# Editing a minibinder against a Micromonospora MFS transporter

The target is an MFS transporter from Micromonospora, possibly just one domain of it.

Target sequence: MPGRGSGRGRAPVPGTPGAGVNRDPAVYWPEPHLTLEPHPRTGPVLVTVSHTVPPERQAAFVGAMRAVGRSRRRTGAMRWGLFRAGERAHVFVEVDQVRSWGEHLRQHGGRLTGADRAVEEQARELVDGEPVVPHLLPADPD

Starting binder sequence: SEEERIERMVRALLALAEALLNSPDLSEEDRRDLRSLREEMEAFIHHHHHHHHPAAAAALFGGPGGREAFMEEMFRILYRIVENFLRSDEEQ

Folding the sequences together gives this model.
Amino acid sequence: MPGRGSGRGRAPVPGTPGAGVNRDPAVYWPEPHLTLEPHPRTGPVLVTVSHTVPPERQAAFVGAMRAVGRSRRRTGAMRWGLFRAGERAHVFVEVDQVRSWGEHLRQHGGRLTGADRAVEEQARELVDGEPVVPHLLPADPD
Amino acid sequence: SEEERIERMVRALLALAEALLNSPDLSEEDRRDLRSLREEMEAFIHHHHHHHHPAAAAALFGGPGGREAFMEEMFRILYRIVENFLRSDEEQ
């Protein structure tokens, strides 16, 4: 008897990046290509983003990040914060808490509107370089 | 490269640790843990840049298993502290 395997598995690309979401496995695993993706129920997830912002842009950046924070909460974040590193005056760290890995993917996979993307882009224009986005997961997934 | 990627991640998490240490609201226990972790993160980064001093870093991170243990501890401690901090700071 041939198996029940359907050919549809090849055509669909579930990993297609939606709305600019990068499935960067910065979480815990040093080898992103080989890192196991967390279980969808794993959580809460803490998404951290470091930003380097020149002094002359910092006031505008903080203002823009308030809109980013509202977008994060609207699209799924339970909590959000923006922090300044005291010893490195040009560095800010954004952290948001999302209920689970699945919620994180849904937040970026389909809940962002064009307005949400515009808000993120405005903030990104004020930042030097590319962000690094470590995800922090609970040690015990249960 | 993978090593550069790991170093950028540790530097980003070091910045997070410094941001948390900048707050007067951090508990004394969390502050002590975070200061200790900051020293380990700084040592990790230093090892990456100064190949002529491998003995000190090797004592801290000996072999691949030691590095993975450090990374797991770093993630675990930061997760706990950030979650606690965000919960207490939600009023603002």
């Amino acid at each position: 008897m041939p198996g029940r395997g359907s050919g549809r598995g090849r055509a669909p690309v579930p990993g297609t990046p939606g709305a600019g979401v990068n499935r960067d496995p910065a979480v815990y695993w040093p080898e992103p290509h080989l890192t196991l993706e967390p279980h969808p129920r794993t959580g809460p997830v803490l998404v951290t983003v470091s930003h380097t912002v020149p002094p002359e842009r910092q006031a505008a950046f903080v203002g823009a990040m308030r809109a980013v924070g509202r977008s994060r909460r609207r699209t799924g974040a339970m909590r959000w914060g923006l922090f300044r590193a005291g010893e490195r005056a040009h560095v800010f760290v954004e952290v948001d808490q999302v209920r689970s890995w699945g919620e994180h993917l849904r937040q970026h996979g389909g809940r962002l509107t064009g307005a949400d993307r515009a808000v993120e882009e405005q903030a990104r224009e004020l930042v030097d370089g590319e962000p690094v986005v470590p995800h922090l997961l609970p040690a015990d997934p249960d | 490269s993978e090593e550069e990627r790991i170093e950028r991640m540790v530097r980003a998490l070091l910045a997070l640790a410094e941001a948390l240490l900048n707050s007067p609201d951090l508990s004394e226990e969390d502050r002590r843990d975070l200061r200790s972790l900051r020293e380990e993160m700084e040592a990790f980064i230093h090892h990456h840049h100064h190949h002529h001093h491998p003995a000190a870093a090797a004592a801290l991170f000996g072999g691949p298993g030691g590095r993975e243990a450090f990374m797991e501890e770093m993630f675990r401690i930061l997760y706990r502290i950030v979650e606690n901090f965000l919960r207490s700071d939600e009023e603002q």

All structures and binding outcomes here came from computer prediction, not from measurement.

## 1. Tyr79→Asp

Tyr79→Asp, in the binder's fourth helix, scored below the starting design, which stayed the reference. The tyrosine had hydrogen-bonded to the backbone of the target's Pro44 and nestled among Pro44, Leu46, Leu136, Leu137 and Pro138. The mutant could not be placed reliably. A short, charged aspartate is probably a poor substitute for a ring in such nonpolar surroundings.

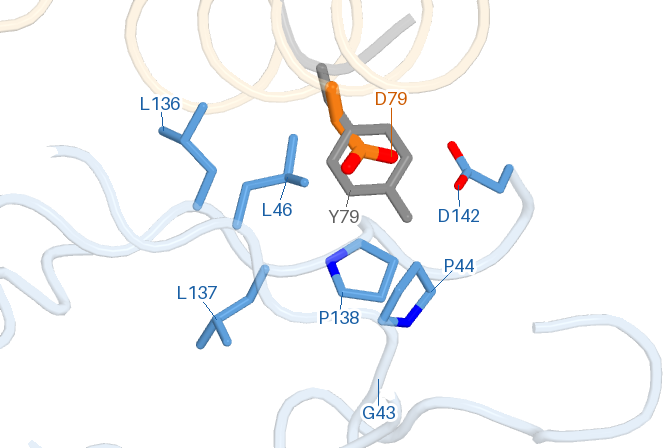
Tyr79→Asp near the target's Pro44, Leu46 and Leu136, with the old side chain gray, the new one orange and target residues blue. Here and below, any dashes link polar atoms that lie close in one sampled model; a bond that most other predictions lack is treated as absent in the text.

## 2. Ala19→Arg, Arg76→Ile and Arg87→Gln

With Ala19→Arg, Arg76→Ile and Arg87→Gln, predicted affinity fell sharply. In the reference, Ala19 rested on the target's Phe83, Arg76 grazed its Ala139, and Arg87 lay against its Arg79 despite their like charges. The mutant had no dependable binding pose. A long arginine may not fit where Ala19 sat, but the three edits cannot be judged separately.

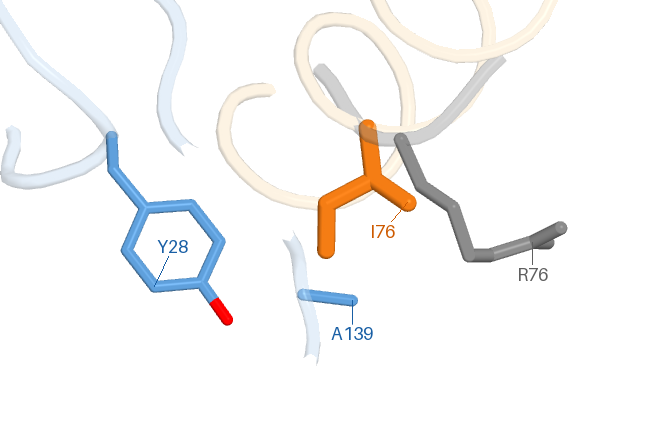
Arg76→Ile, laid onto the reference pose, with the target's Tyr28 and Ala139.

## 3. Arg5→Tyr, Glu72→Pro and Val82→Ala

Arg5→Tyr, Glu72→Pro and Val82→Ala ranked about level with the reference and were not kept. Binder positions 5 and 72 had no lasting contact with the target before or after. Val82 had leaned on the target's Leu46, which the smaller alanine only brushed, and the pose shifted. That contact seemed to tolerate trimming, at least alongside these other edits.

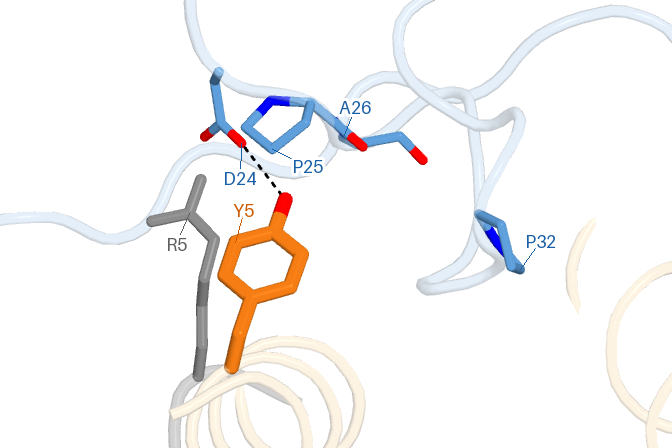
Arg5→Tyr with the target's Asp24, Pro25, Ala26 and Pro32.

## 4. Ala12→Trp

Ala12→Trp, in the binder's first helix, came out behind in the prediction. The alanine's methyl group had sat against the target's Val132 and Pro134, whereas the tryptophan mutant found no convincing placement. The helix apparently passes too close to this loop to leave room for a large ring.

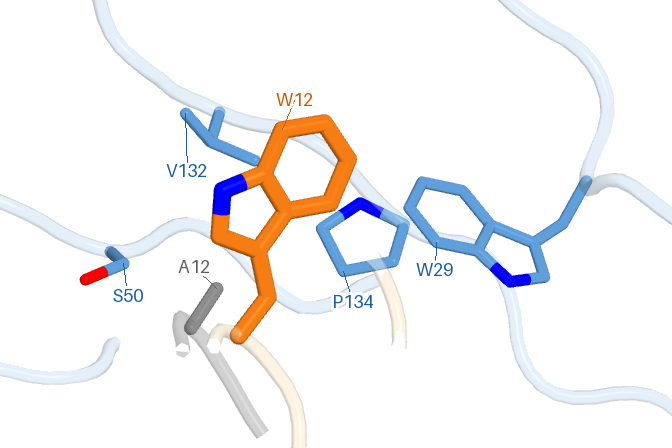
Ala12→Trp beside the target's Ser50, Val132 and Pro134.

## 5. Leu13→Asn, Arg76→Lys and Val82→Trp

The mutant carrying Leu13→Asn, Arg76→Lys and Val82→Trp ranked lower than the reference. Leu13 had touched the target's Pro134 and Val82 its Leu46, while Arg76 hardly reached Ala139. The new pose was too uncertain to read. Either a polar group at 13 or crowding at 82 could have disturbed a hydrophobic contact, but neither was tested alone.

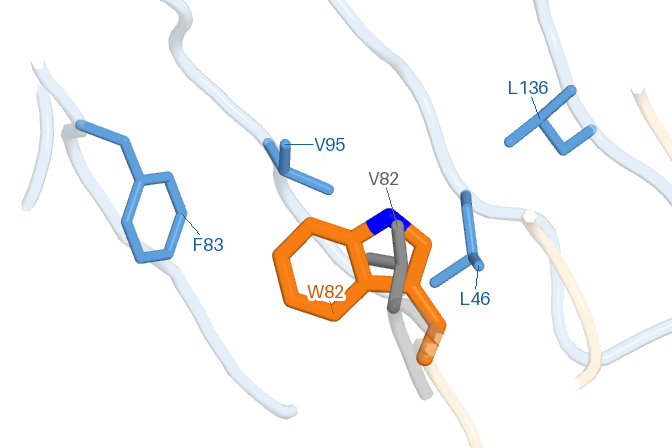
Val82→Trp, laid onto the reference pose, among the target's Leu46, Phe83, Val95 and Leu136.

## 6. Leu86→Phe

Leu86→Phe scored above the starting design and became the reference. Where leucine had touched only the target's Arg79, phenylalanine also reached Leu46, Val95 and Gln97, all on strands. A broad, flat ring probably covers this surface more fully. The pose shifted too, bringing the binder's Met9, Leu13 and Ala19 against the target's His33, Leu136 and Ala85, respectively, so some of the gain may have come from the first helix.

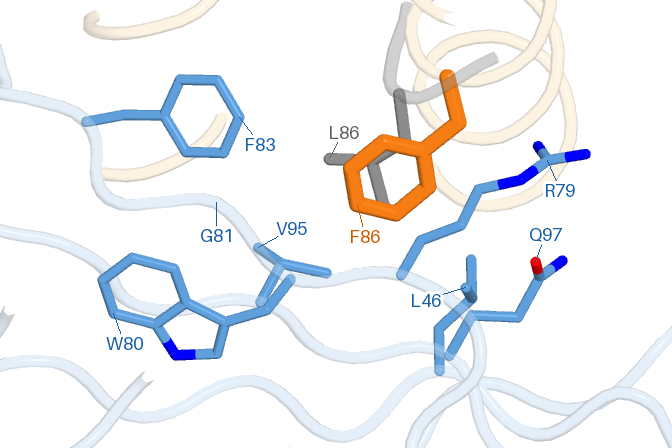
Leu86→Phe with the target's Leu46, Arg79, Val95 and Gln97.

## 7. Tyr79→Val

Tyr79→Val landed far below the new reference, with no trustworthy pose. Valine is hydrophobic, but it has neither the reach to span the target's Pro44, Leu46 and Leu136 to Pro138 nor a hydroxyl for the Pro44 backbone. Taken with the aspartate mutant, this suggested that the site depends on tyrosine's size, its hydrogen bond, or both.

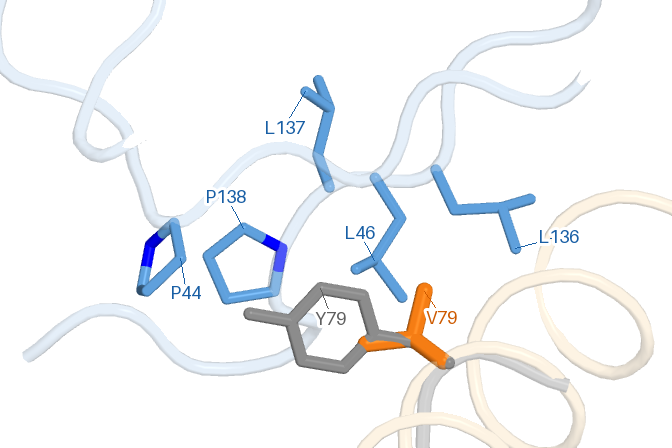
Tyr79→Val, laid onto the reference pose, near the target's Pro44, Leu46, Leu136 and Pro138.

## 8. Phe75→Asn

Predicted affinity rose with Phe75→Asn, and the edit was carried forward. Phenylalanine, in the fourth helix, had lain against the target's His33 and Leu136. Asparagine gave up His33, kept Leu136 and added a hydrogen bond to the backbone of Leu137. A small amide can pair with an exposed loop backbone, which here seemed to be worth more than the ring's bulk.

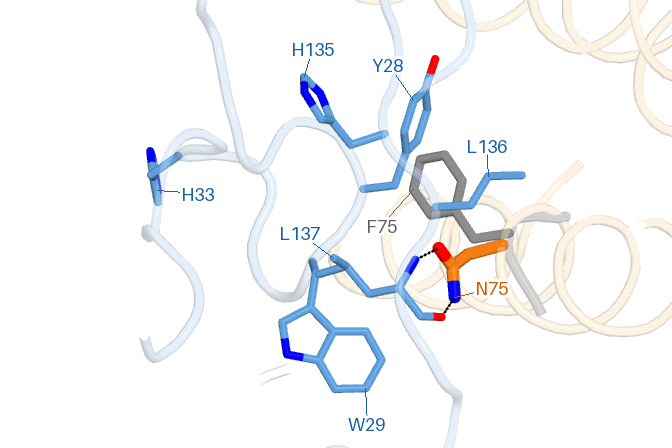
Phe75→Asn beside the target's His33, Leu136 and Leu137.

## 9. Glu2→Met, Leu13→Met and Asn75→Trp

Together, Glu2→Met, Leu13→Met and Asn75→Trp came out far behind in the prediction. Position 2 lost its faint contact with the target's Pro32, and Met13 held Pro134 but let go of Leu136. Trp75 hydrogen-bonded to the target's Glu31 and spread along Leu136 to Ala139, yet lacked the bond to the Leu137 backbone. Whichever edit was responsible, the tryptophan's wider footprint did not rescue the mutant.

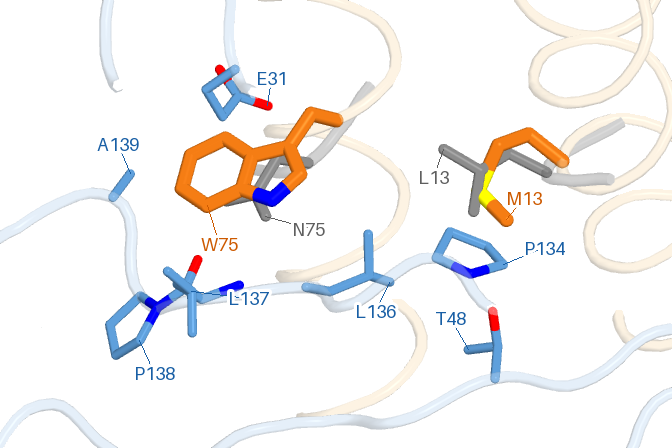
Asn75→Trp and Leu13→Met with the target's Glu31, Pro134, Leu136 and Leu137.

## 10. Val10→Ile

Val10→Ile made no real difference to the ranking, and the reference kept its valine. Neither side chain engaged the target consistently at this first-helix position, so the extra carbon presumably had little to add.

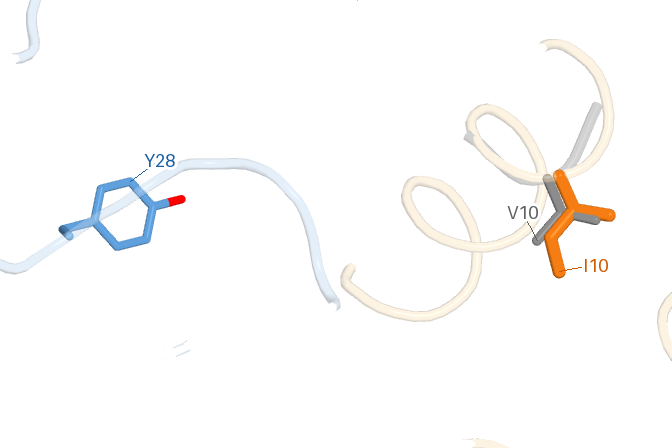
Val10→Ile with the target's Tyr28.

## 11. Glu18→Asp, Asn75→Leu and Phe85→Glu

Predicted affinity dropped steeply with Glu18→Asp, Asn75→Leu and Phe85→Glu. Asp18 settled on the target's Ala85, which glutamate had only skimmed. Leu75 touched the target's Trp29 in place of Leu136 and the Leu137 backbone. Glu85 lost the contact that phenylalanine had made with the target's Phe83, and the binder's Phe86 lost a backbone hydrogen bond to the target's Arg79. The losses at 75 and 85 are both plausible causes, though their shares are unknown.

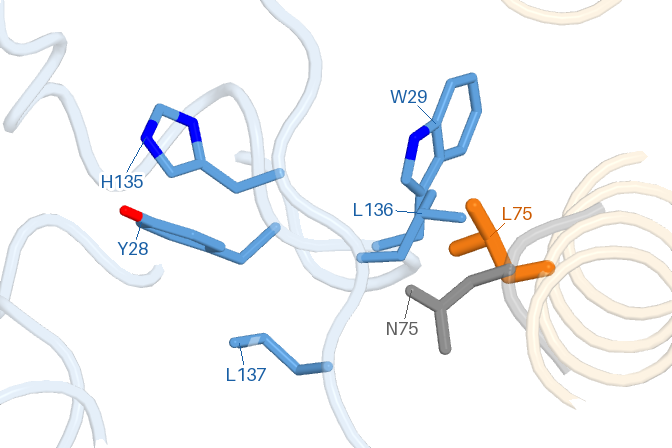
Asn75→Leu near the target's Trp29, Leu136 and Leu137.

## 12. Glu68→Gln

Glu68→Gln scored about the same as the reference and was set aside. The glutamate had sat near the target's Glu31, a like charge, while the neutral glutamine made no stable contact. Any repulsion was probably mild, as it often is between charges exposed to water.

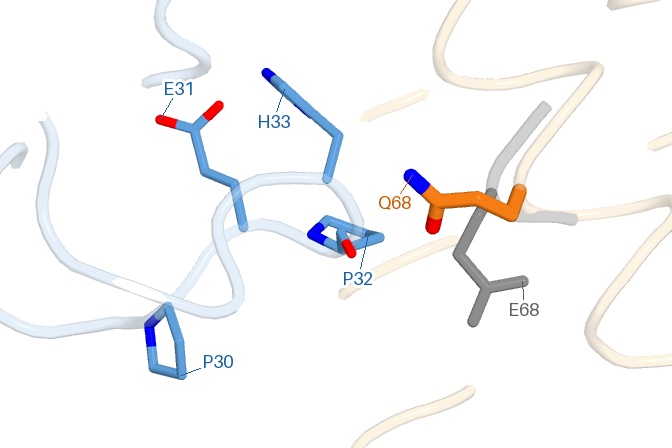
Glu68→Gln with the target's Glu31, Pro32 and His33.

## 13. Arg8→Phe

Arg8→Phe ranked lower than the reference. The arginine, in the first helix, had been just within reach of the target's Val132, and phenylalanine made fuller contact with it. That looks like a sensible hydrophobic pairing, so the contacts do not explain the drop.

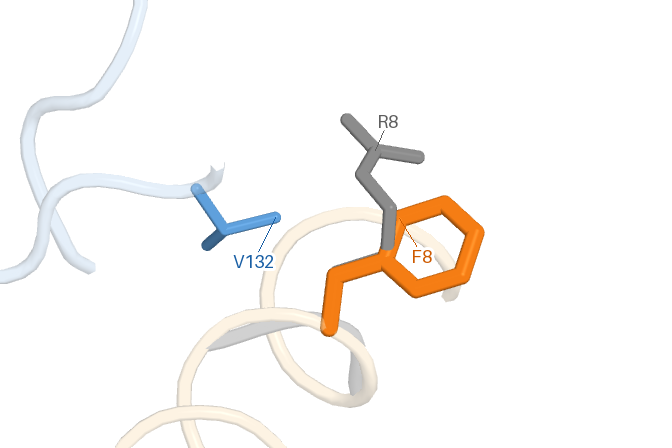
Arg8→Phe beside the target's Val132.

## 14. Ile6→Gln, Ala12→Ser and Glu90→Asp

Ile6→Gln, Ala12→Ser and Glu90→Asp came out ahead in the prediction, and all three entered the reference. Gln6 reached the target's Pro32, where isoleucine had made no regular contact. Ser12 stayed against the target's Val132 and Pro134 and added a hydrogen bond to Ser50. Asp90 preserved the salt bridge to its Arg79.

Elsewhere, the binder's Glu18 gained a salt bridge to the target's Arg88, while Phe86 lost touch with the target's Trp80. Serine plausibly suits a spot that seemed too tight for tryptophan, but no single edit could be credited.

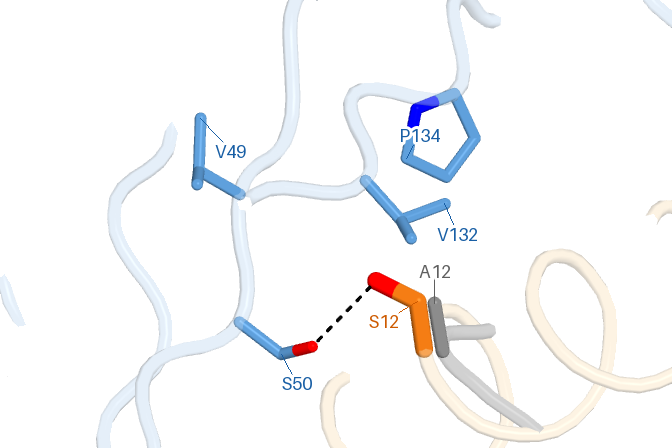
Ala12→Ser with the target's Ser50, Val132 and Pro134.

## 15. Met9→Val

Met9→Val scored below this reference. Methionine had stretched between two target loops, touching Glu31, Pro32 and His33 in one and Val132 and Pro134 in the other. Valine retained only Pro134, and the binder's Gln6 also slipped off Pro32. A short, branched side chain apparently could not bridge the gap as flexible methionine did.

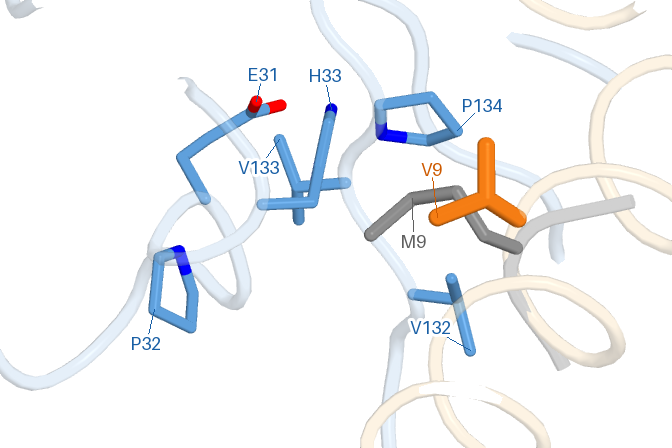
Met9→Val among the target's Glu31, Pro32, His33, Val132 and Pro134.

## 16. Glu42→Lys

With Glu42→Lys, predicted affinity was essentially unchanged, and the edit was not adopted. This position in the binder's second helix formed no persistent contact with the target in either version, which probably explains why reversing its charge mattered so little.

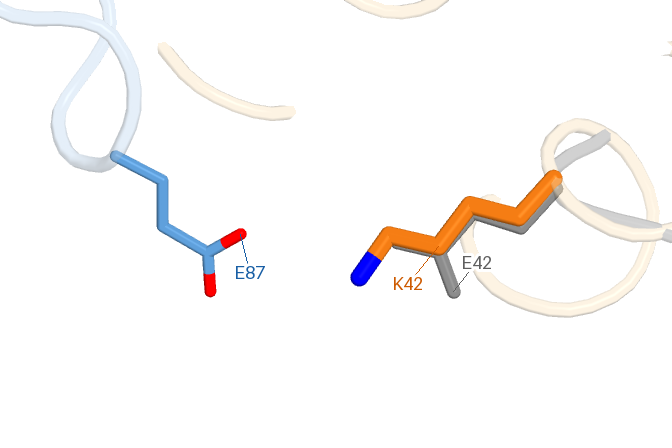
Glu42→Lys with the target's Glu87.

## 17. Arg8→Glu, Arg11→Lys and Leu13→Ile

The combination of Arg8→Glu, Arg11→Lys and Leu13→Ile ranked much lower than the reference. Glu8 only grazed the target's Val132, on which arginine had rested in this reference. Lys11 lacked Arg11's close approach to the like-charged Arg88 of the target, and Ile13 still touched Pro134 and Leu136.

The binder's Leu16 picked up the target's Val95, but its Gln6 and Met71 lost the target's Pro32 and His33, respectively. A looser hold on that loop may have contributed, though it could not be traced to one edit.

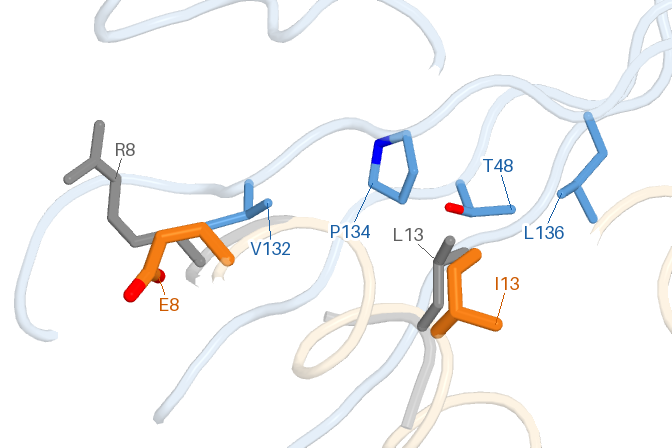
Leu13→Ile and Arg8→Glu with the target's Val132, Pro134 and Leu136.

## 18. Asp89→Arg

Asp89→Arg finished roughly even with the reference and did not replace it. The aspartate's salt bridge to the target's Arg79 gave way to glancing contacts with Gly81 and Phe83. The binder's Arg5 gained the target's Pro32, while its Glu83 lost a hydrogen bond to the target's Gln97. The bridge may have been dispensable because the binder's Asp90 also pairs with Arg79.

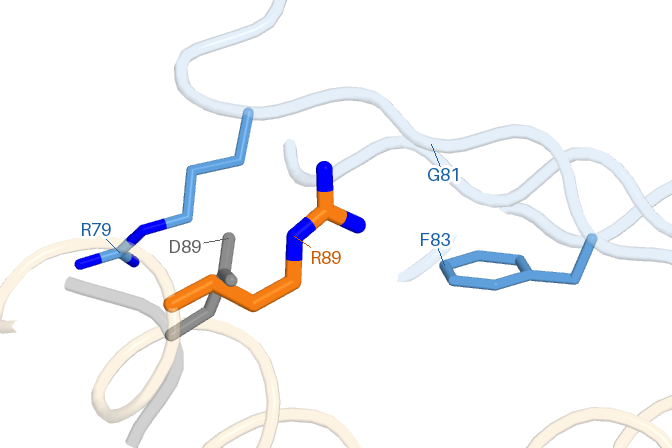
Asp89→Arg near the target's Arg79, Gly81 and Phe83.

## The best design and what this target wants

Mutant 14 was the best design overall, carrying Ile6→Gln, Ala12→Ser, Phe75→Asn, Leu86→Phe and Glu90→Asp. It ranked far above the starting design, with a confidently predicted interface.

Final binder sequence: SEEERQERMVRSLLALAEALLNSPDLSEEDRRDLRSLREEMEAFIHHHHHHHHPAAAAALFGGPGGREAFMEEMNRILYRIVENFFRSDDEQ

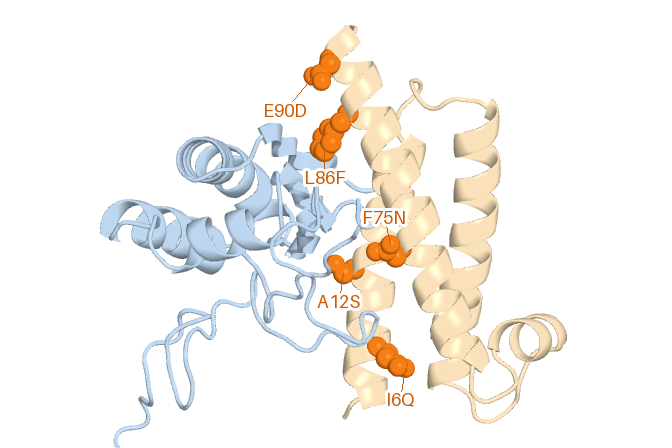
The final complex, with the target pale blue, the binder pale orange and side chains that differ from the start as orange spheres.

The predictions favored a binder that laid its first and fourth helices across the target's strands and neighboring loops. On the fourth helix, they favored tyrosine at 79, covering a nonpolar patch and bonding to the target's Pro44 backbone, and phenylalanine at 86, spanning the target's Leu46, Arg79, Val95 and Gln97. At 75, asparagine bonded to the target's Leu137 backbone was preferred to phenylalanine. With less direct support, the best design also set Phe85 against the target's Phe83 and acidic side chains against its Arg79 and Arg88.

On the first helix, the predictions favored a long, flexible methionine at 9 to link the target's Pro32 and Pro134 loops, and a small residue at 12, where serine could reach the target's Ser50. Leucine at 13 and arginine at 8 were never bettered, although position 13 was changed only alongside other edits.

The edits to avoid, by these predictions, were short side chains at 79 or 9, a bulky ring at 12 and phenylalanine at 8. Trading Asn75 for a hydrophobic residue also looked risky. Edits at 10, 42, 68 and 89 changed little, and extra contacts alone did not guarantee higher predicted affinity.